User: Which surface of the target does this minibinder cover? The target is the outer-membrane lipoprotein LolB from Azonexus.

Target sequence: MKNRLAGGLTAILLLAGCAQLPAPPPTTARDAIGDFTVDGRFALKITAIDGRAENSGGRLSWTHANGGDRVLLANPLGIGIAEIDAGPGRASLRTSDGKTWVGDDADRLLAEVTGQPLPVSRLPAWLLGRPAAGGQLGRDAQGRPAHLSEAGWQIDYAYADDNPDALPTRLTAQGERIELRLRLETWKTLP

Starting binder: MEGLSKEEKIELTKFMLKIVDIPYQAVNKKASKVFYEEFVLMDAVEKTGTGKEELKIVRAIKKALLKEARFYYDQLEYLDKKLEELEQ

Computed backbone of the complex, before any changes:
Amino acid sequence: MKNRLAGGLTAILLLAGCAQLPAPPPTTARDAIGDFTVDGRFALKITAIDGRAENSGGRLSWTHANGGDRVLLANPLGIGIAEIDAGPGRASLRTSDGKTWVGDDADRLLAEVTGQPLPVSRLPAWLLGRPAAGGQLGRDAQGRPAHLSEAGWQIDYAYADDNPDALPTRLTAQGERIELRLRLETWKTLP
Amino acid sequence: MEGLSKEEKIELTKFMLKIVDIPYQAVNKKASKVFYEEFVLMDAVEKTGTGKEELKIVRAIKKALLKEARFYYDQLEYLDKKLEELEQ
């Protein structure tokens, strides 16, 4: 049985014509995603005011569900180094040395603890190509998010194929002094 | 550790954990930087076809660093388990 791209999607239901889940019109599939998990790699460059850069990389797992987020960061071996847990009015950061910080805003908590203004609260929307009010979204030839600008950030997307419903395999977020590159290796989306 | 009291064994194990943790953290920092470089080179190869030989070199370095980091991690896991047993 060959996959049916018109509505064909997941591996237990997917078929042939290029596996990807078929046919039109799938333009709302991305818009329908509410919850997801994505696993992959990150590369982070932080540039100080004097121009010196600190480069780091590792692995991440991001779960966005039920209005909250859990982000697990790991070193290159895959050993956890930090966990960020955020939801409405609550945030916590836990590091591998056992220290825990608690607050009500994940972006503020992370900025206070790490000194890095990383926009953890916005990344779930950016991963799905969803700008906030005042943001700008450019699309590629398949109608997929290609470039998003918002609040001084520039986000660029890349995909493994031309499926209009594809989720990105790469994302680069560029702020004033922060560059975050993601390779998004495994997606799971939930209703 | 013959001739050591339980308390002396605990203190020695804690000291050994500190000693092994130093090179573990150092090699992880190097591996983190190499992960970043590999990432950038992968992007360059995909976009322009440049950097293929550099990518091969960086991947060899990454493999060596991860092997070294695994060695230290396994020693830390062993020592942590030993400490847990001693403190029971």

Model: It covers a face of beta strands and the loop beside them. The strands are rich in arginine, including the target's Arg41, Arg170, Arg181 and Arg183, while the loop offers nonpolar Pro76, Leu77 and Ile79. The binder's first helix lies across the strands, and its second reaches the loop. All structures and binding changes here come from computational predictions of the interface, not from measurements.

User: What happens on changing the binder's Lys33 to Pro, in the first helix?

Model: The variant is predicted to bind far more weakly than the starting design. Lys33 forms a salt bridge with the target's Glu54, whereas proline only grazes the target's Asn55. Proline also lacks the backbone NH that helical hydrogen bonding needs, so the lost charge pair and a strained helix may both contribute. The starting design remains the current lead.

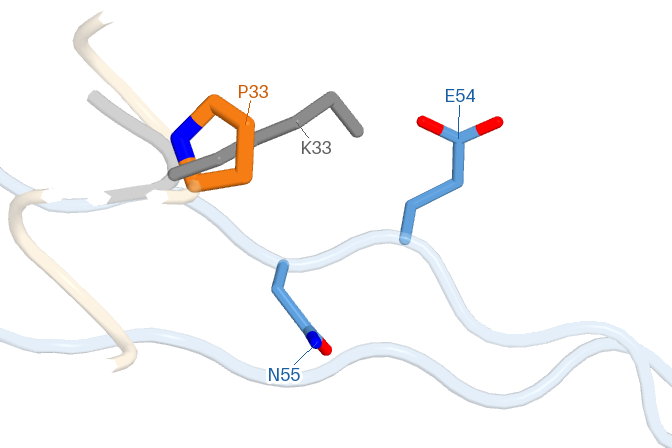
Lys33 to Pro near the target's Glu54 and Asn55, with the old side chain in gray, the new one in orange and target residues in blue. Throughout, dashed lines are the polar contacts of just the one model drawn; only those that persist from model to model count as bonds in the text.

User: And Ala31 to Leu, in the same helix?

Model: This edit is expected to hurt, so it is dropped. Both alanine and leucine rest against the target's Pro76, and the extra bulk finds no new partner. The binder's Lys47 also comes close to the target's Arg170, a pairing of like charges, though the contacts do not establish the cause.

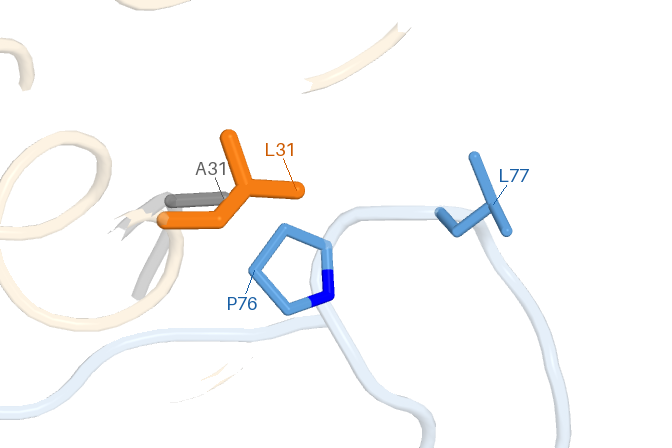
Ala31 to Leu, with the target's Pro76 and Leu77.

User: What about Ile57 to Ala, in the second helix?

Model: Predicted binding is about the same, and the current lead stands. Neither side chain makes lasting contact with the target. The binder's Tyr36 gains a hydrogen bond to the target's Glu179, but that bond also appears with proline at position 33, so it is a poor guide to the outcome.

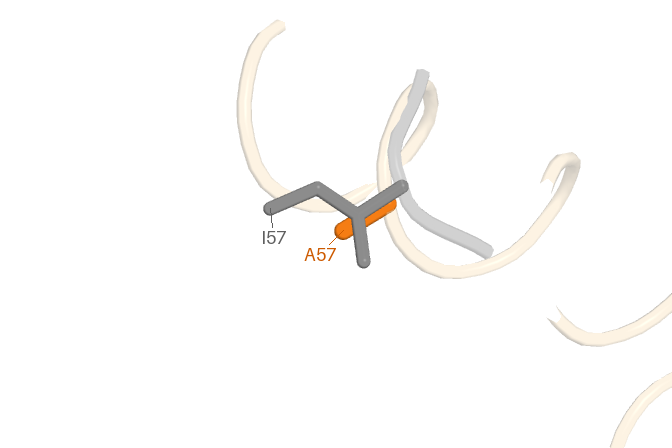
Ile57 to Ala, with no target residue close enough to be drawn.

User: How does Glu46 to Ala fare, in the first helix?

Model: It is predicted to be very damaging and is discarded. Glu46 makes salt bridges with the target's Arg170 and Arg183, while the short, uncharged alanine only brushes Arg170. The binder's Tyr36 also loses its contact with the target's Ser56. The arginine cluster probably needs a negative partner here.

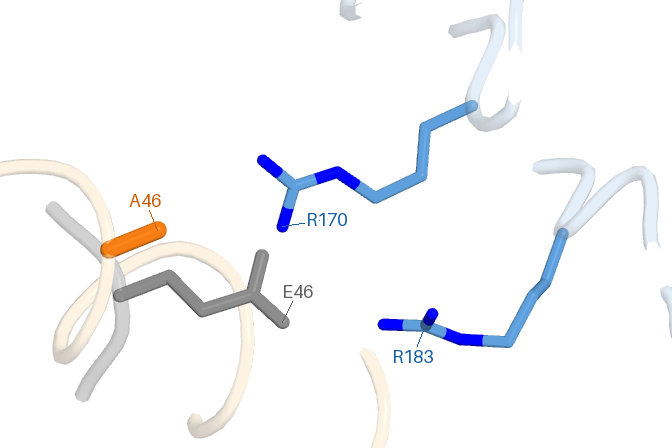
Glu46 to Ala, with the target's Arg170 and Arg183.

User: What does Ala31 to Glu do?

Model: The variant underperforms in silico, so alanine stays. Glutamate keeps little of alanine's contact with the target's Pro76, whose nonpolar ring offers a charge no partner. Nearby, the binder's Ser32 loses its hydrogen bonds to the backbone of the target's Gly57, and Lys33 loses its salt bridge to Glu54. This suggests that the whole stretch of helix sits less well.

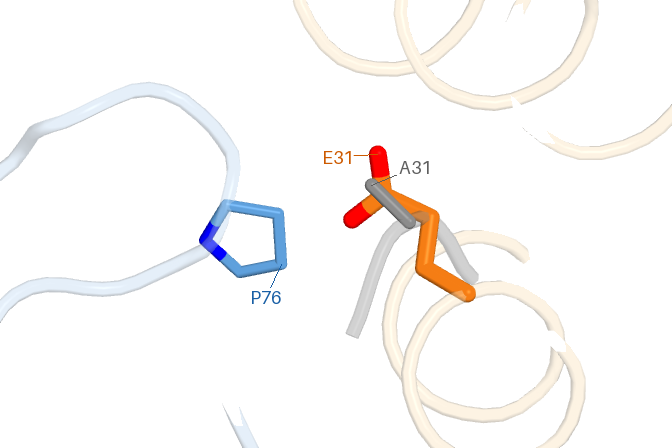
Ala31 to Glu, with the target's Pro76.

User: And Lys47 to Asp, also in the first helix?

Model: This one is predicted to bind more tightly, and it becomes the current lead. Lys47 has no consistent target contact, but aspartate forms a salt bridge with the target's Arg170. The binder's Asp43 also settles against Arg170, and Phe35 gains a backbone hydrogen bond with the target's Arg41. Replacing a positive charge with a negative one beside the arginines is the likely benefit.

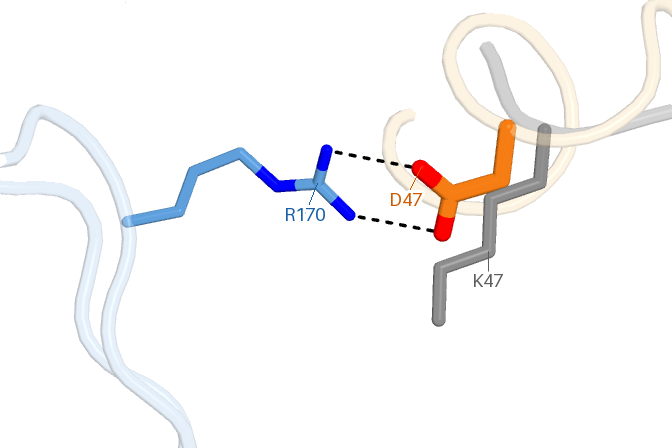
Lys47 to Asp, with the target's Arg170.

User: What comes of Phe39 to Arg, in that helix?

Model: It is predicted to bind worse than the current lead, which keeps only Asp47 as an edit. Phe39 lies on a patch formed by the target's Arg41, Phe42, Ala43, Arg181, Leu182 and Arg183. Arginine covers less of it and brings positive charge close to Arg41 and Arg183, so repulsion is a plausible cause. The binder's Glu38 also loses its salt bridge to Arg41, and Phe35 its hydrogen bond there.

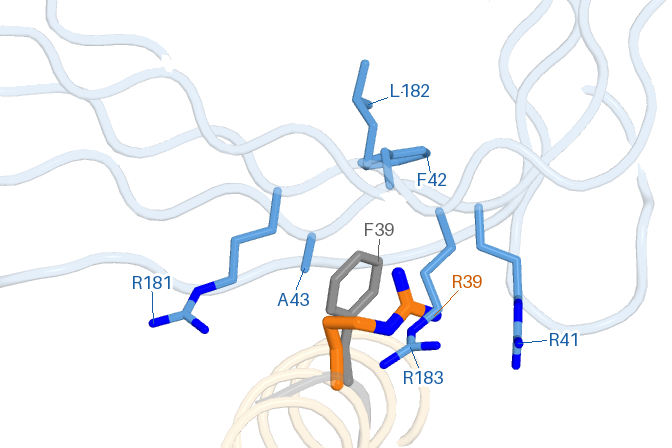
Phe39 to Arg, with target residues including Arg41, Ala43, Arg181 and Arg183.

User: How about Arg70 to Leu, in the second helix?

Model: The edit is predicted to be tolerated, without a gain, and is not kept. Arg70 leans on the target's Leu77, which leucine hardly reaches, and the binder's Tyr73 loses contact with Leu77 too. These particular loop contacts seem to contribute little.

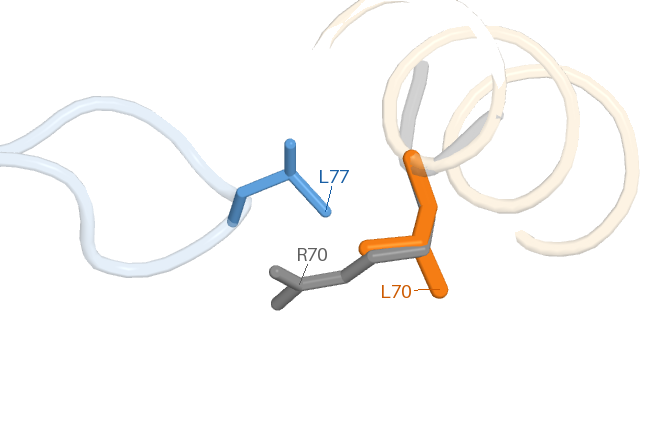
Arg70 to Leu, with the target's Leu77.

User: What is the prediction for Ala31 to Ile?

Model: It is expected neither to help nor to hurt, so alanine remains. Isoleucine preserves the contact with the target's Pro76. The binder's Ser32 loses its hydrogen bonds to the target's Gly57, while Arg70 gains one to the backbone of Leu77, so losses and gains may offset each other. Size alone cannot explain leucine's result, then, although that comparison uses a design without Asp47.

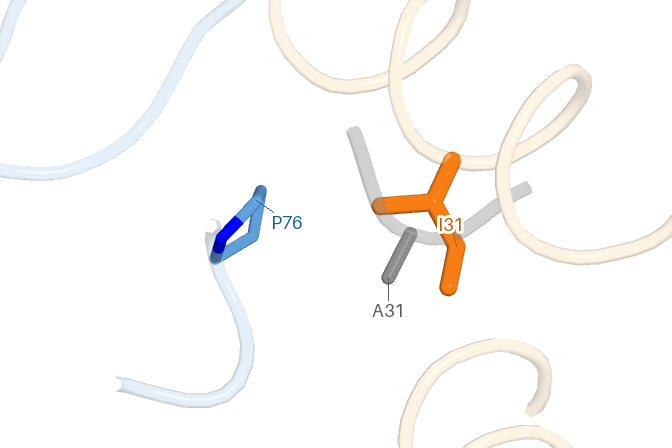
Ala31 to Ile, with the target's Pro76.

User: And Phe39 to Ile?

Model: This variant outperforms the current lead in silico and takes its place, carrying Ile39 and Asp47. Isoleucine keeps the ring's contacts except for the target's Leu182. The binder's Val40 now meets the target's Arg181, and Met42 meets Arg41, although Phe35 loses its backbone hydrogen bond. A smaller nonpolar side chain may let the helix nestle among the arginines without adding charge.

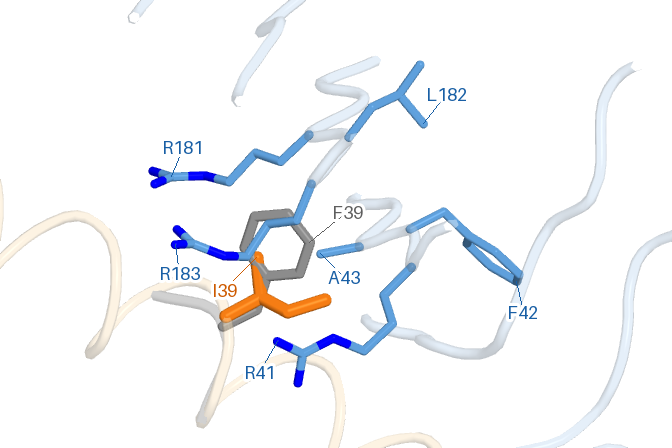
Phe39 to Ile, with target residues including Arg41, Phe42, Ala43 and Arg183.

User: What about Lys14 to Asp, early in the first helix?

Model: Predicted binding hardly changes, and the edit is left out. Neither residue engages the target. Set beside the same swap at position 47, this suggests that negative charge helps where it can reach a positive partner.

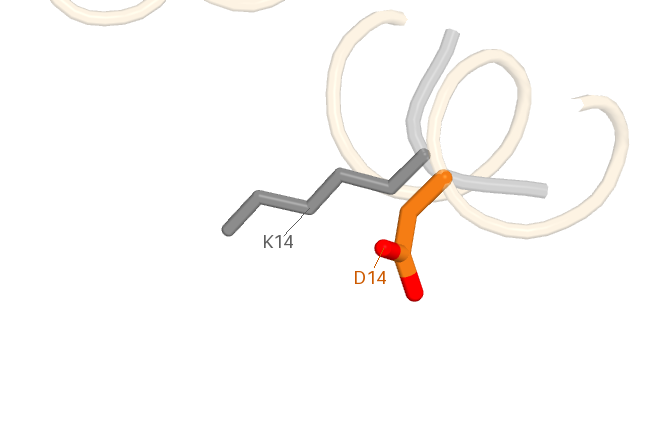
Lys14 to Asp, with no target residue close enough to be drawn.

User: What happens with Ile39 to Ala?

Model: It performs about as well in silico, and Ile39 stays. Alanine makes only glancing contact with the target's Arg41, Ala43 and Arg183, and the binder's Met42 loses its contact with Arg41. The contacts do not explain why this costs so little. Filling the patch seems unnecessary, and isoleucine's advantage may come from shedding the bulky ring.

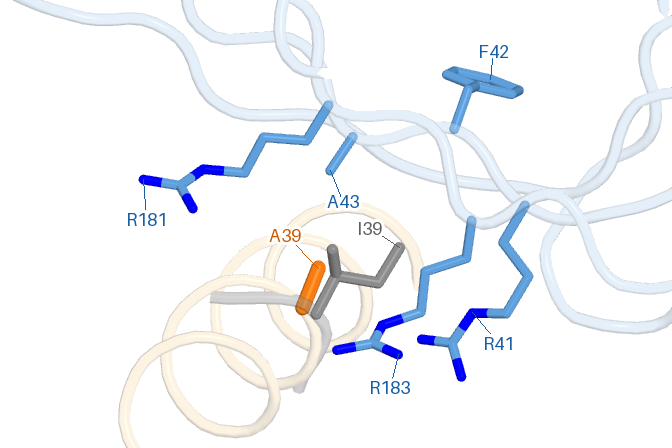
Ile39 to Ala, with the target's Arg41, Phe42, Ala43, Arg181 and Arg183.

User: How does Glu38 to Gln turn out, one position earlier?

Model: It is predicted to be tolerated, leaving the current lead unchanged. Glutamine is similar in size but neutral, so the salt bridge to the target's Arg41 fades to a faint contact. That charge pair appears to matter much less than those made by the binder's Glu46.

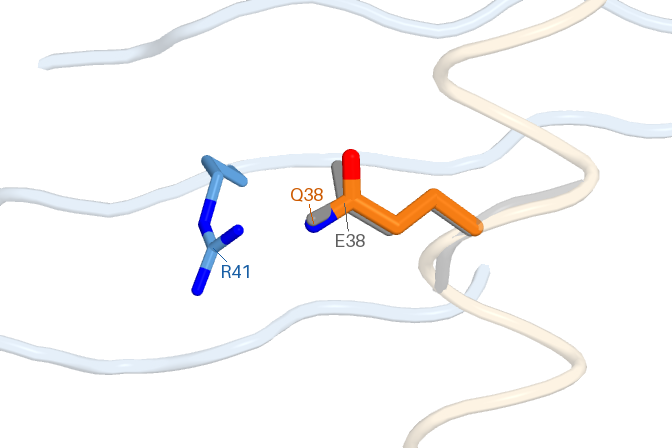
Glu38 to Gln, with the target's Arg41.

User: And Glu84 to Asn, near the end of the second helix?

Model: No real change in binding is predicted, so Glu84 is retained. Neither side chain has a regular partner on the target, which probably explains why removing the charge makes little difference.

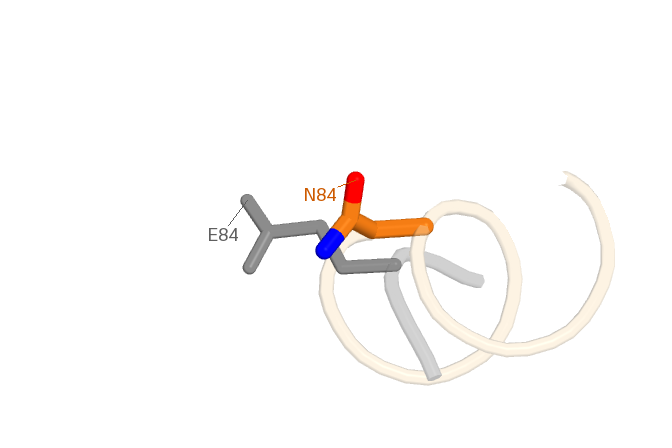
Glu84 to Asn, with no target residue close enough to be drawn.

User: What does Tyr36 to His do, in the first helix?

Model: The variant is predicted to bind about as tightly and is not adopted. Tyr36 lies over the target's Ala43, Leu44, Lys45, Asn55 and Ser56, and histidine retains all but Lys45. A smaller flat ring seems sufficient for this part of the strands.

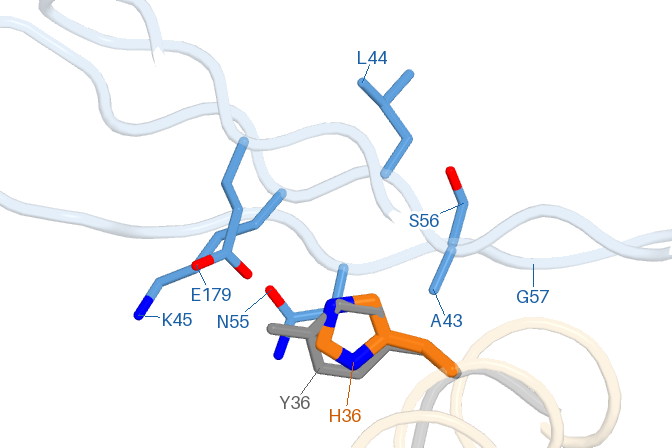
Tyr36 to His, with target residues including Ala43, Leu44, Lys45, Asn55 and Ser56.

User: What about Arg70 to His?

Model: It is expected to make little difference, so arginine stays. In the current lead, Arg70 only skims the target's Leu77, and histidine does the same. Together with the leucine variant, this suggests a permissive position at the rim of the interface.

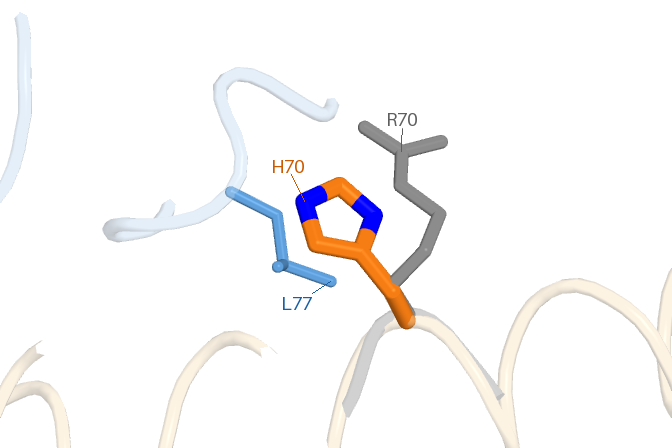
Arg70 to His, with the target's Leu77.

User: Which design comes out best overall?

Model: The one combining Lys47 to Asp with Phe39 to Ile. It is predicted to bind far more tightly than the starting design, and its modelled interface is a confident one.

Final sequence: MEGLSKEEKIELTKFMLKIVDIPYQAVNKKASKVFYEEIVLMDAVEDTGTGKEELKIVRAIKKALLKEARFYYDQLEYLDKKLEELEQ

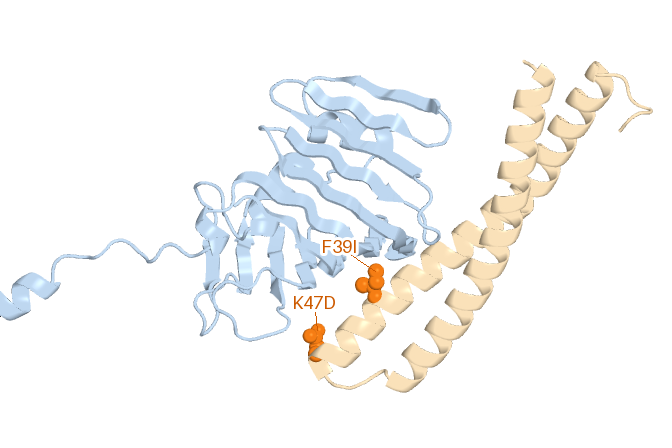
The whole final complex, with the target in pale blue, the binder in pale orange and the side chains that differ from the start as orange spheres.

User: So what does this target want from a binder?

Model: The predictions favor an acidic helix face against the target's Arg170, Arg181 and Arg183. The binder's Glu46 and Asp47 have direct support, and Asp43 bridges to the same cluster, though no variant tests it. Position 39 is best served by a nonpolar side chain smaller than phenylalanine, such as isoleucine or alanine.

Further along the strands, the models support keeping Lys33 opposite the target's Glu54 and a tyrosine or histidine ring at position 36. Alanine at position 31 suits the target's Pro76, with isoleucine tolerated. The binder's Tyr24, Ser32, Phe35, Leu66 and Tyr73 also hold the strands or loop in the models, but their importance is untested. Positions 38 and 70 accept the changes tried.

The predictions argue against arginine at position 39, removing the acid at 46, proline at 33, and leucine or glutamate at 31.